Client: Which surface of the target, a peptidyl-prolyl cis-trans isomerase, does this 87-residue minibinder cover?

Target: MTVDLSKKYSATIKTNHGDIEVDLHAERSPQTVNNFVFLARDGFYDGVIFHRVIEDFMIQGGDPTGSGMGGPGYKFRDELEGEGDYSRGTLAMANAGPNTNGSQFFIMHKDVGLPHSYTIFGSVTDGLDVVDSIASSDTDGNDRPRDEVKISTIEIDEA

Starting binder: MREEDEISIRILLRMFGKRFGASGNVDEFYEEFKEWLEKTEEEDRRDIFQYLLSLFIDGRATDEMFIEFFEEHGNGKLAELYEEAIA

Predicted complex (target, then binder):
Amino acid sequence: MTVDLSKKYSATIKTNHGDIEVDLHAERSPQTVNNFVFLARDGFYDGVIFHRVIEDFMIQGGDPTGSGMGGPGYKFRDELEGEGDYSRGTLAMANAGPNTNGSQFFIMHKDVGLPHSYTIFGSVTDGLDVVDSIASSDTDGNDRPRDEVKISTIEIDEA
Amino acid sequence: MREEDEISIRILLRMFGKRFGASGNVDEFYEEFKEWLEKTEEEDRRDIFQYLLSLFIDGRATDEMFIEFFEEHGNGKLAELYEEAIA
């Protein structure tokens, strides 16, 4: 683990719709935040799209293939400690069942009840209007934005 | 119904509509679905929302999973209407 639990971690997800600033919950989800920080600093998310967008629900990205089937080549366990509240602006890991976290994540557009099956690892501190802009994108039958929504980079800040 | 419930119903109807496409008699499914949820006790309704929304968030749900869910929860009419909508 390369994250330092005595520090505060935050990220700026820079997109072609604007910047989304997030607090990363390293104390709650240390392995998940470590993975996200590592991938962000490695440039793994540079040029990656939000490939699945559902208005009033969530925006999902973090797959370098853009297909919904990709990831970083490894999987790791869920961190489901604490409350399972999926409120507007919550960041959570997408998965393919228990303990299958990779690189894909979603950001909640509205407060929506979900089972406590998705690791919560962050929350939006600024840029909910950018989340709204992305969530309102015109999408095809697979919920893919017709005009591509792309992450230029994810900048990590630690204090 | 609570505002969160109304948002969940709106999401679910939109997502079902995308799965149905232009085919079928989807309006009857929508009416039956809303009526069913309005008559369902609040705690059970929340469980229904959580399960159905999780199927859409996972992206791996099959039409059979939705049909089976409706049958298991005592709404064979919704299961039938679903089958008609995807035919």

Consultant: Binder helices 1 and 3 cover a hydrophobic patch around target F57, M58, F106 and L114, bordered by the acidic E55 and D56 and the loop carrying V112 and P115. All structures and binding changes here are computed, not measured. Each step alters the best design so far, the parent sequence.

Client: The first step is R10M with I11F. Binder R10 forms a salt bridge with target D56, and I11 rests on target D56, F57 and V112. How is binding affected?

Consultant: Very negatively, by prediction. No reliable pose emerges, so the parent sequence stays. The phenylalanine ring may crowd the target, though the two swaps cannot be separated.

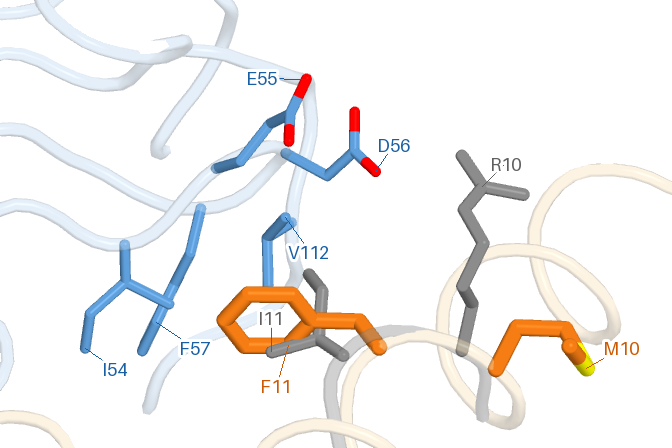
I11F and R10M, laid onto the earlier pose near target D56 and F57, with old side chains gray, new ones orange and target residues blue. Here and below, any dashes link polar atoms that lie close in one sampled model; the discussion ignores those that don't recur across predictions.

Client: R10A removes that same salt bridge, and R60L replaces an arginine that hydrogen-bonds to the backbone of target A96. Summarise the binding consequence.

Consultant: Reduced predicted binding, so neither is kept. The binder's placement is too uncertain to show which swap is responsible.

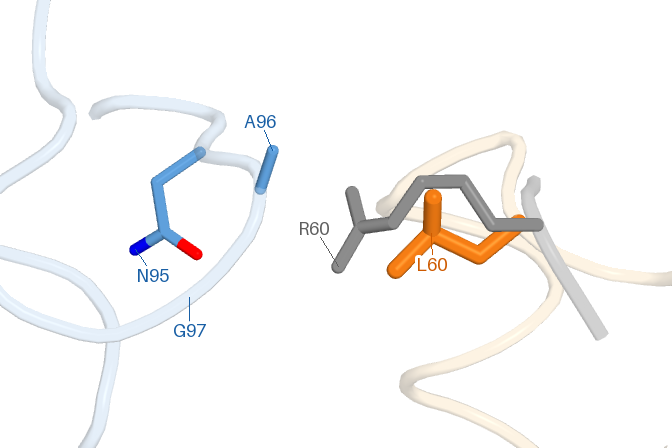
R60L beside target N95, A96 and G97.

Client: In helix 3, F49 has no stable target contact, while Q50 lies against target G113, L114 and P115. Suppose I say F49L with Q50E would impair recognition. True?

Consultant: Not true; recognition is predicted to improve, and this becomes the parent sequence. L49 remains off the interface, E50 touches target G113 and L114, and binder S54 gains target Y118, while binder R10 loses its salt bridge. These contacts do not clearly explain the gain.

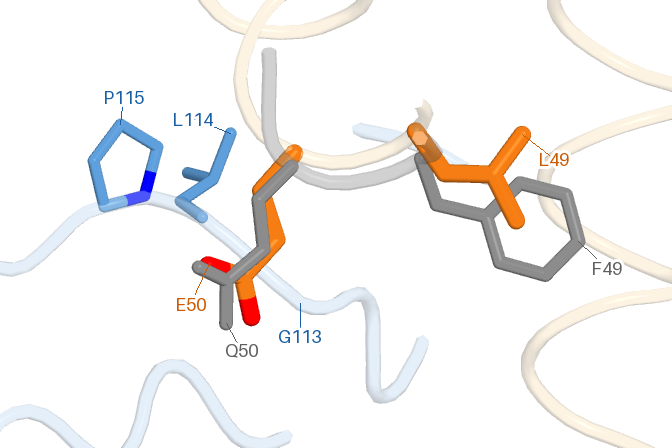
Q50E and F49L with target G113, L114 and P115.

Client: Binder R14 bonds to target D56 and the E55 backbone, L53 sits on target F57, and D58 grazes target N95. True or false: R14E, L53Y and D58T together would cost some binding.

Consultant: True, much predicted binding is lost, and they are dropped. Without a dependable pose, I can only infer that glutamate repels the acidic loop or that tyrosine is too bulky.

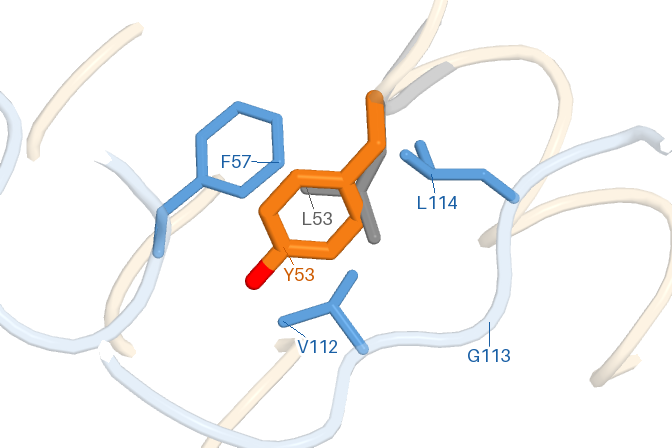
L53Y among target F57, V112, G113 and L114.

Client: Binder E50 touches target G113 and L114, and S54 meets target P115 and Y118. Does E50D with S54R undermine what the parent sequence does well?

Consultant: Yes, severely in the prediction, so both are discarded. No convincing pose forms. Arginine may not fit where the small serine sits, and aspartate may fall short of the loop.

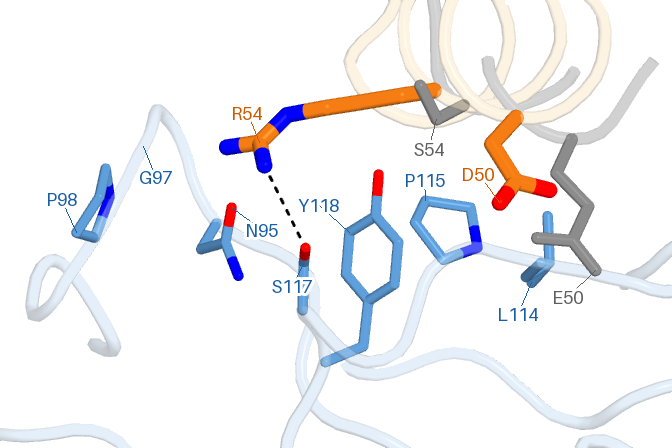
S54R and E50D near target L114, P115 and Y118.

Client: Binder E4 hydrogen-bonds to the backbone of target G113, and I11 contacts target D56 and F57. What is the expected affinity change for E4K with I11V?

Consultant: An increase, and both join the parent sequence. V11 keeps those contacts and K4 brushes target D111 through G113. Binder I7 now meets target V112, R14 rests on target E55, and R10 regains its salt bridge. Lysine may suit the acidic surroundings, or the smaller valine may let helix 1 settle.

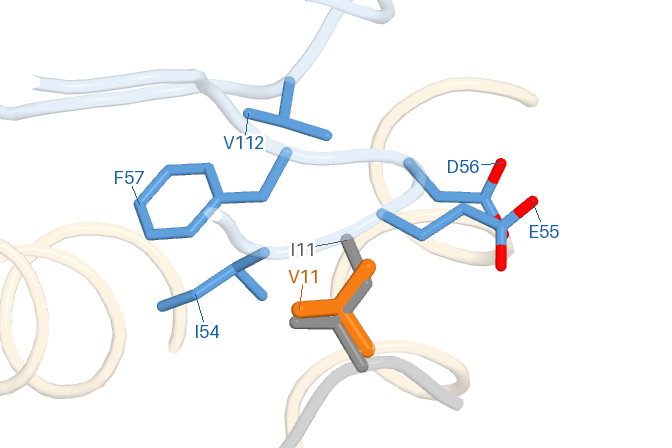
I11V beside target D56, F57 and V112.

Client: How is binding affected by K4S with V11Y, replacing that lightly touching lysine and the valine on target D56 and F57?

Consultant: Negatively, by a large predicted margin, so the parent sequence stands. The pose is unresolved. This second failure with an aromatic at binder position 11 suggests limited room, though neither ring comes alone.

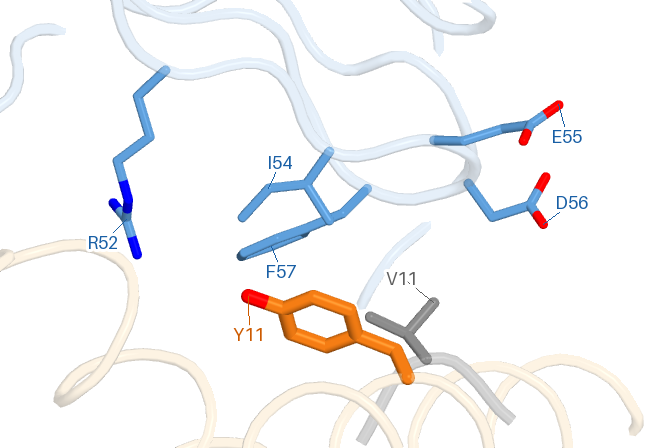
V11Y near target I54, D56 and F57.

Client: Binder S8 skims target V112 and G113, and R60 leans on target A96. Sum up the consequence of S8M with R60E.

Consultant: Essentially unaltered predicted binding; neither is adopted. M8 packs against both of the serine's neighbours and binder K4 against target D111 and V112, but E60 disengages and V11 loses target F57. Gains and losses may cancel.

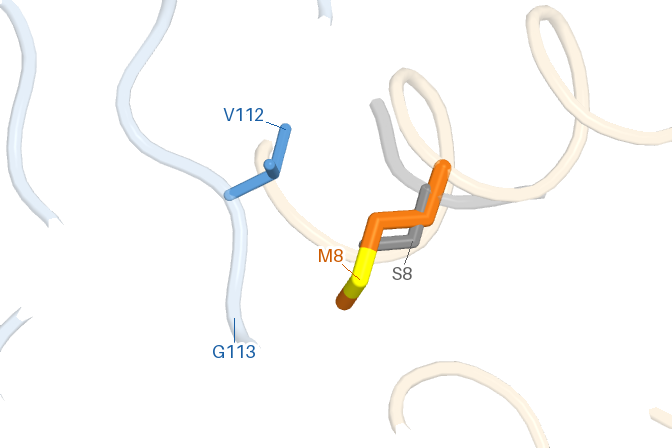
S8M next to target V112 and G113.

Client: Binder L53 covers target F57 and V112, and loop residue G59 just reaches target R52. L53N with G59A would impair recognition: is that true?

Consultant: Not true; modelled recognition stays about steady, and the parent sequence is unchanged. A59 makes the same faint contact. N53 keeps both partners and hydrogen-bonds to the backbone of target G113, perhaps offsetting its smaller hydrophobic surface.

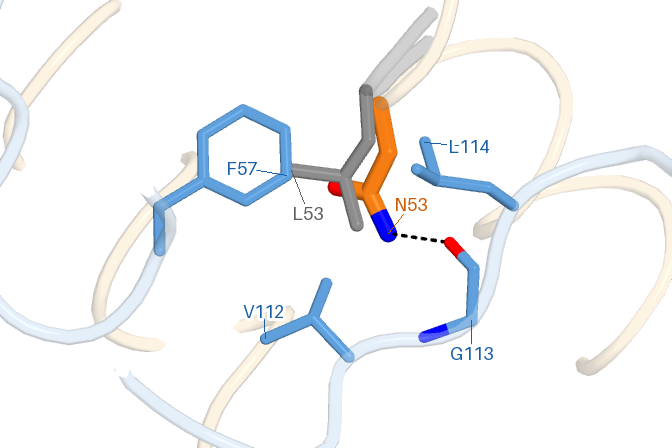
L53N with target F57, V112 and G113.

Client: Binder K4 only brushes target D111 through G113, and R60 touches target A96. Does K4R with R60K undermine the parent sequence?

Consultant: No, it is predicted to keep pace, but is not carried forward. R4 settles on target V112 while K60 loosens from target A96. Both swaps preserve charge, which may explain the similarity.

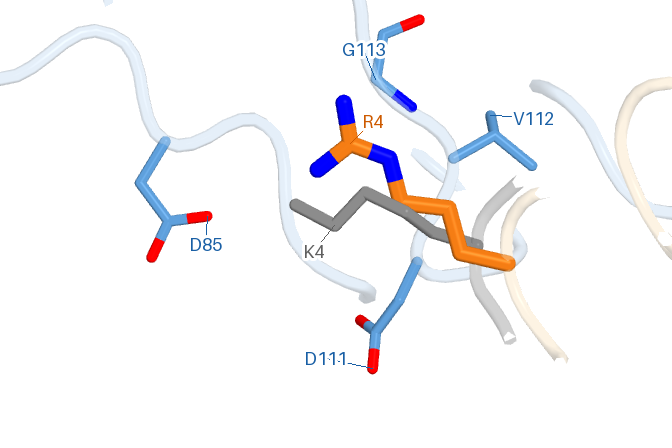
K4R near target D85, D111 and V112.

Client: Binder E50 lies along target G113 through P115, and Y51 has no lasting contact. What affinity change is expected from E50Q with Y51H?

Consultant: None to speak of, so neither is kept. Q50 makes the same contacts and H51 grazes target P115. Packing seems to matter more than charge at binder position 50.

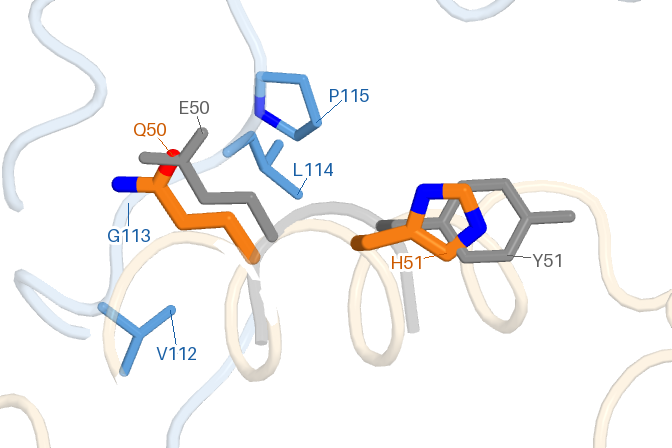
E50Q and Y51H beside target G113, L114 and P115.

Client: R14Y with E50F changes that same glutamate, plus the arginine holding target E55 and D56. How is binding affected?

Consultant: The predicted effect is strongly negative, and both are dropped. F50 retains the loop contacts, but Y14 gives up the salt bridge and backbone hydrogen bond, merely grazing target T139. Losing the arginine is the likelier cause.

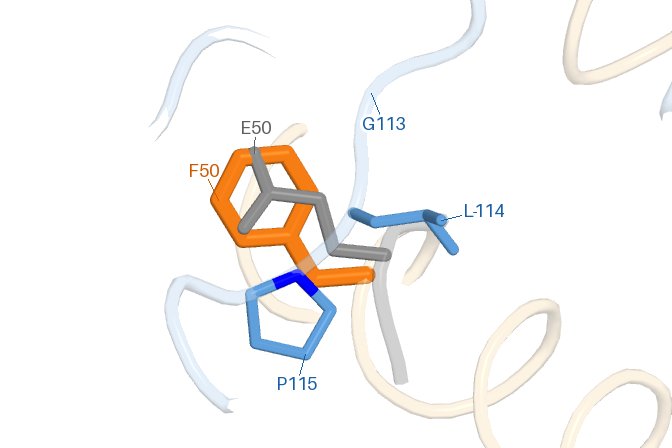
E50F against target G113, L114 and P115.

Client: In helix 1, I7 touches target V112, V11 target D56 and F57, and R14 target E55 and D56. Summarise the consequence of I7V, V11L and R14T.

Consultant: Reduced binding is predicted, so the parent sequence remains. V7 and T14 lose steady contact, and L11 shifts to target F57 and V112. Releasing the acidic loop again looks costly, though no swap is isolated.

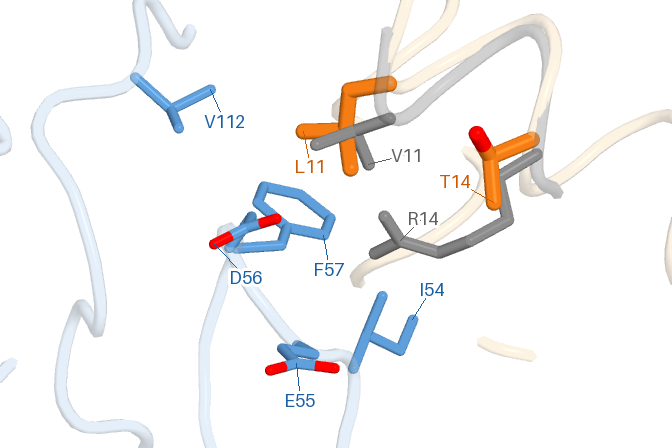
V11L and R14T near target E55, D56 and F57.

Client: Binder I7 rests on target V112, F56 bonds through its backbone to target R52, and R60 touches target A96. True or false: I7R, F56Y and R60K would cost some binding.

Consultant: False; predicted binding gains greatly, and this becomes the parent sequence. R7 lies against target D56, K110 and V112 and hydrogen-bonds to the D111 backbone. Y56 keeps its backbone bond and adds target I54, while binder K60 disengages and R10 loses its salt bridge. Arginine's long, positive side chain plausibly suits the gap between two aspartate-bearing loops, but the tyrosine may contribute too.

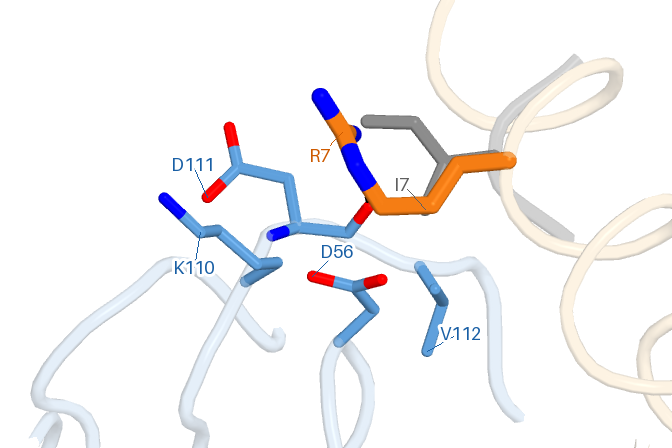
I7R among target D56, K110, D111 and V112.

Client: R7I with Y56Q replaces that loop-spanning arginine and the tyrosine on target R52 and I54. I propose this would impair recognition. True?

Consultant: True, predicted recognition is impaired, so R7 and Y56 stay. I7 touches target D56 and V112 without the hydrogen bond. Q56 keeps its backbone bond but trades target I54 for F57. This supports the value of the original pair without separating them.

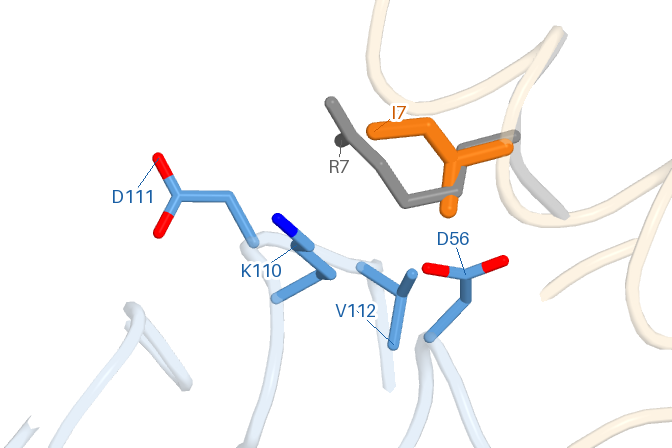
R7I with target D56, K110, D111 and V112.

Client: Binder G24 sits in a loop without stable target contact, and D58 hydrogen-bonds to target Y118. Does G24E with D58R undermine the parent sequence?

Consultant: Yes, it is predicted to, and neither is retained. R58 rests on target Y118 without bonding, and binder I57 loses a backbone hydrogen bond to target Q60. Those losses may explain it, though replacing glycine could also strain the loop.

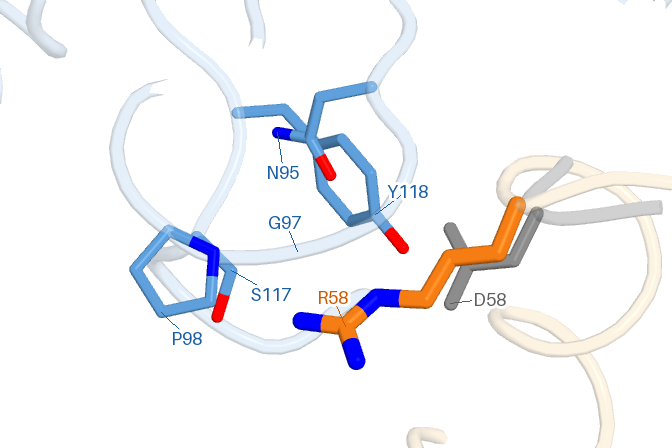
D58R near target N95, S117 and Y118.

Client: Binder K4 contacts target D111 and V112, M15 sits on target I54, and D63 in helix 4 has no steady partner. What is the expected affinity change for K4R, M15Q and D63P?

Consultant: A decrease, so they are set aside. R4 adds a salt bridge to target D85 and Q15 a hydrogen bond to target D143, yet binder I57 again loses target Q60. Proline may disturb its helix, or glutamine may suit target I54 less than methionine does.

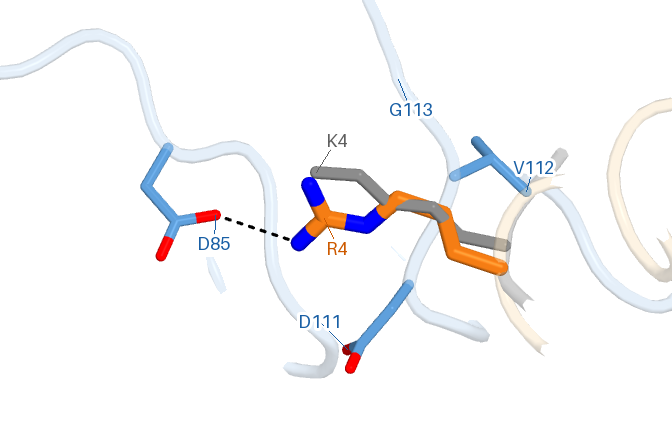
K4R beside target D85, D111 and V112.

Client: Which design is best overall?

Consultant: The one carrying E4K, I7R, I11V, F49L, Q50E, F56Y and R60K. It has a confidently modelled interface and is predicted to bind far better than the start.

Final binder: MREKDERSIRVLLRMFGKRFGASGNVDEFYEEFKEWLEKTEEEDRRDILEYLLSLYIDGKATDEMFIEFFEEHGNGKLAELYEEAIA

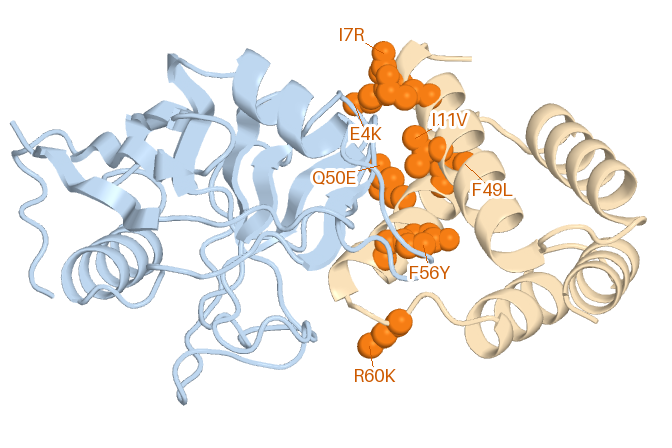
The final complex, with the target pale blue, the binder pale orange and side chains that differ from the start as orange spheres.

Client: What does this target want from a binder?

Consultant: On helix 1, the predictions favor long, positive side chains facing acidic loops: R7 between target D56 and D111, R14 on target E55 and D56, and lysine or arginine at position 4. A compact valine suits position 11. Binder K18 pairs with target D143, though no swap tests it.

On helix 3, the likewise untested I57 fills the target's hydrophobic patch. Around it, the predictions favor glutamate or glutamine at 50, leucine or asparagine at 53, a small serine at 54, tyrosine at 56, and aspartate at 58 to bond with target Y118.

They argue against aromatics at binder position 11, losing R14, and bulky replacements at 53, 54 or 58, although each warning rests on swaps made in combination.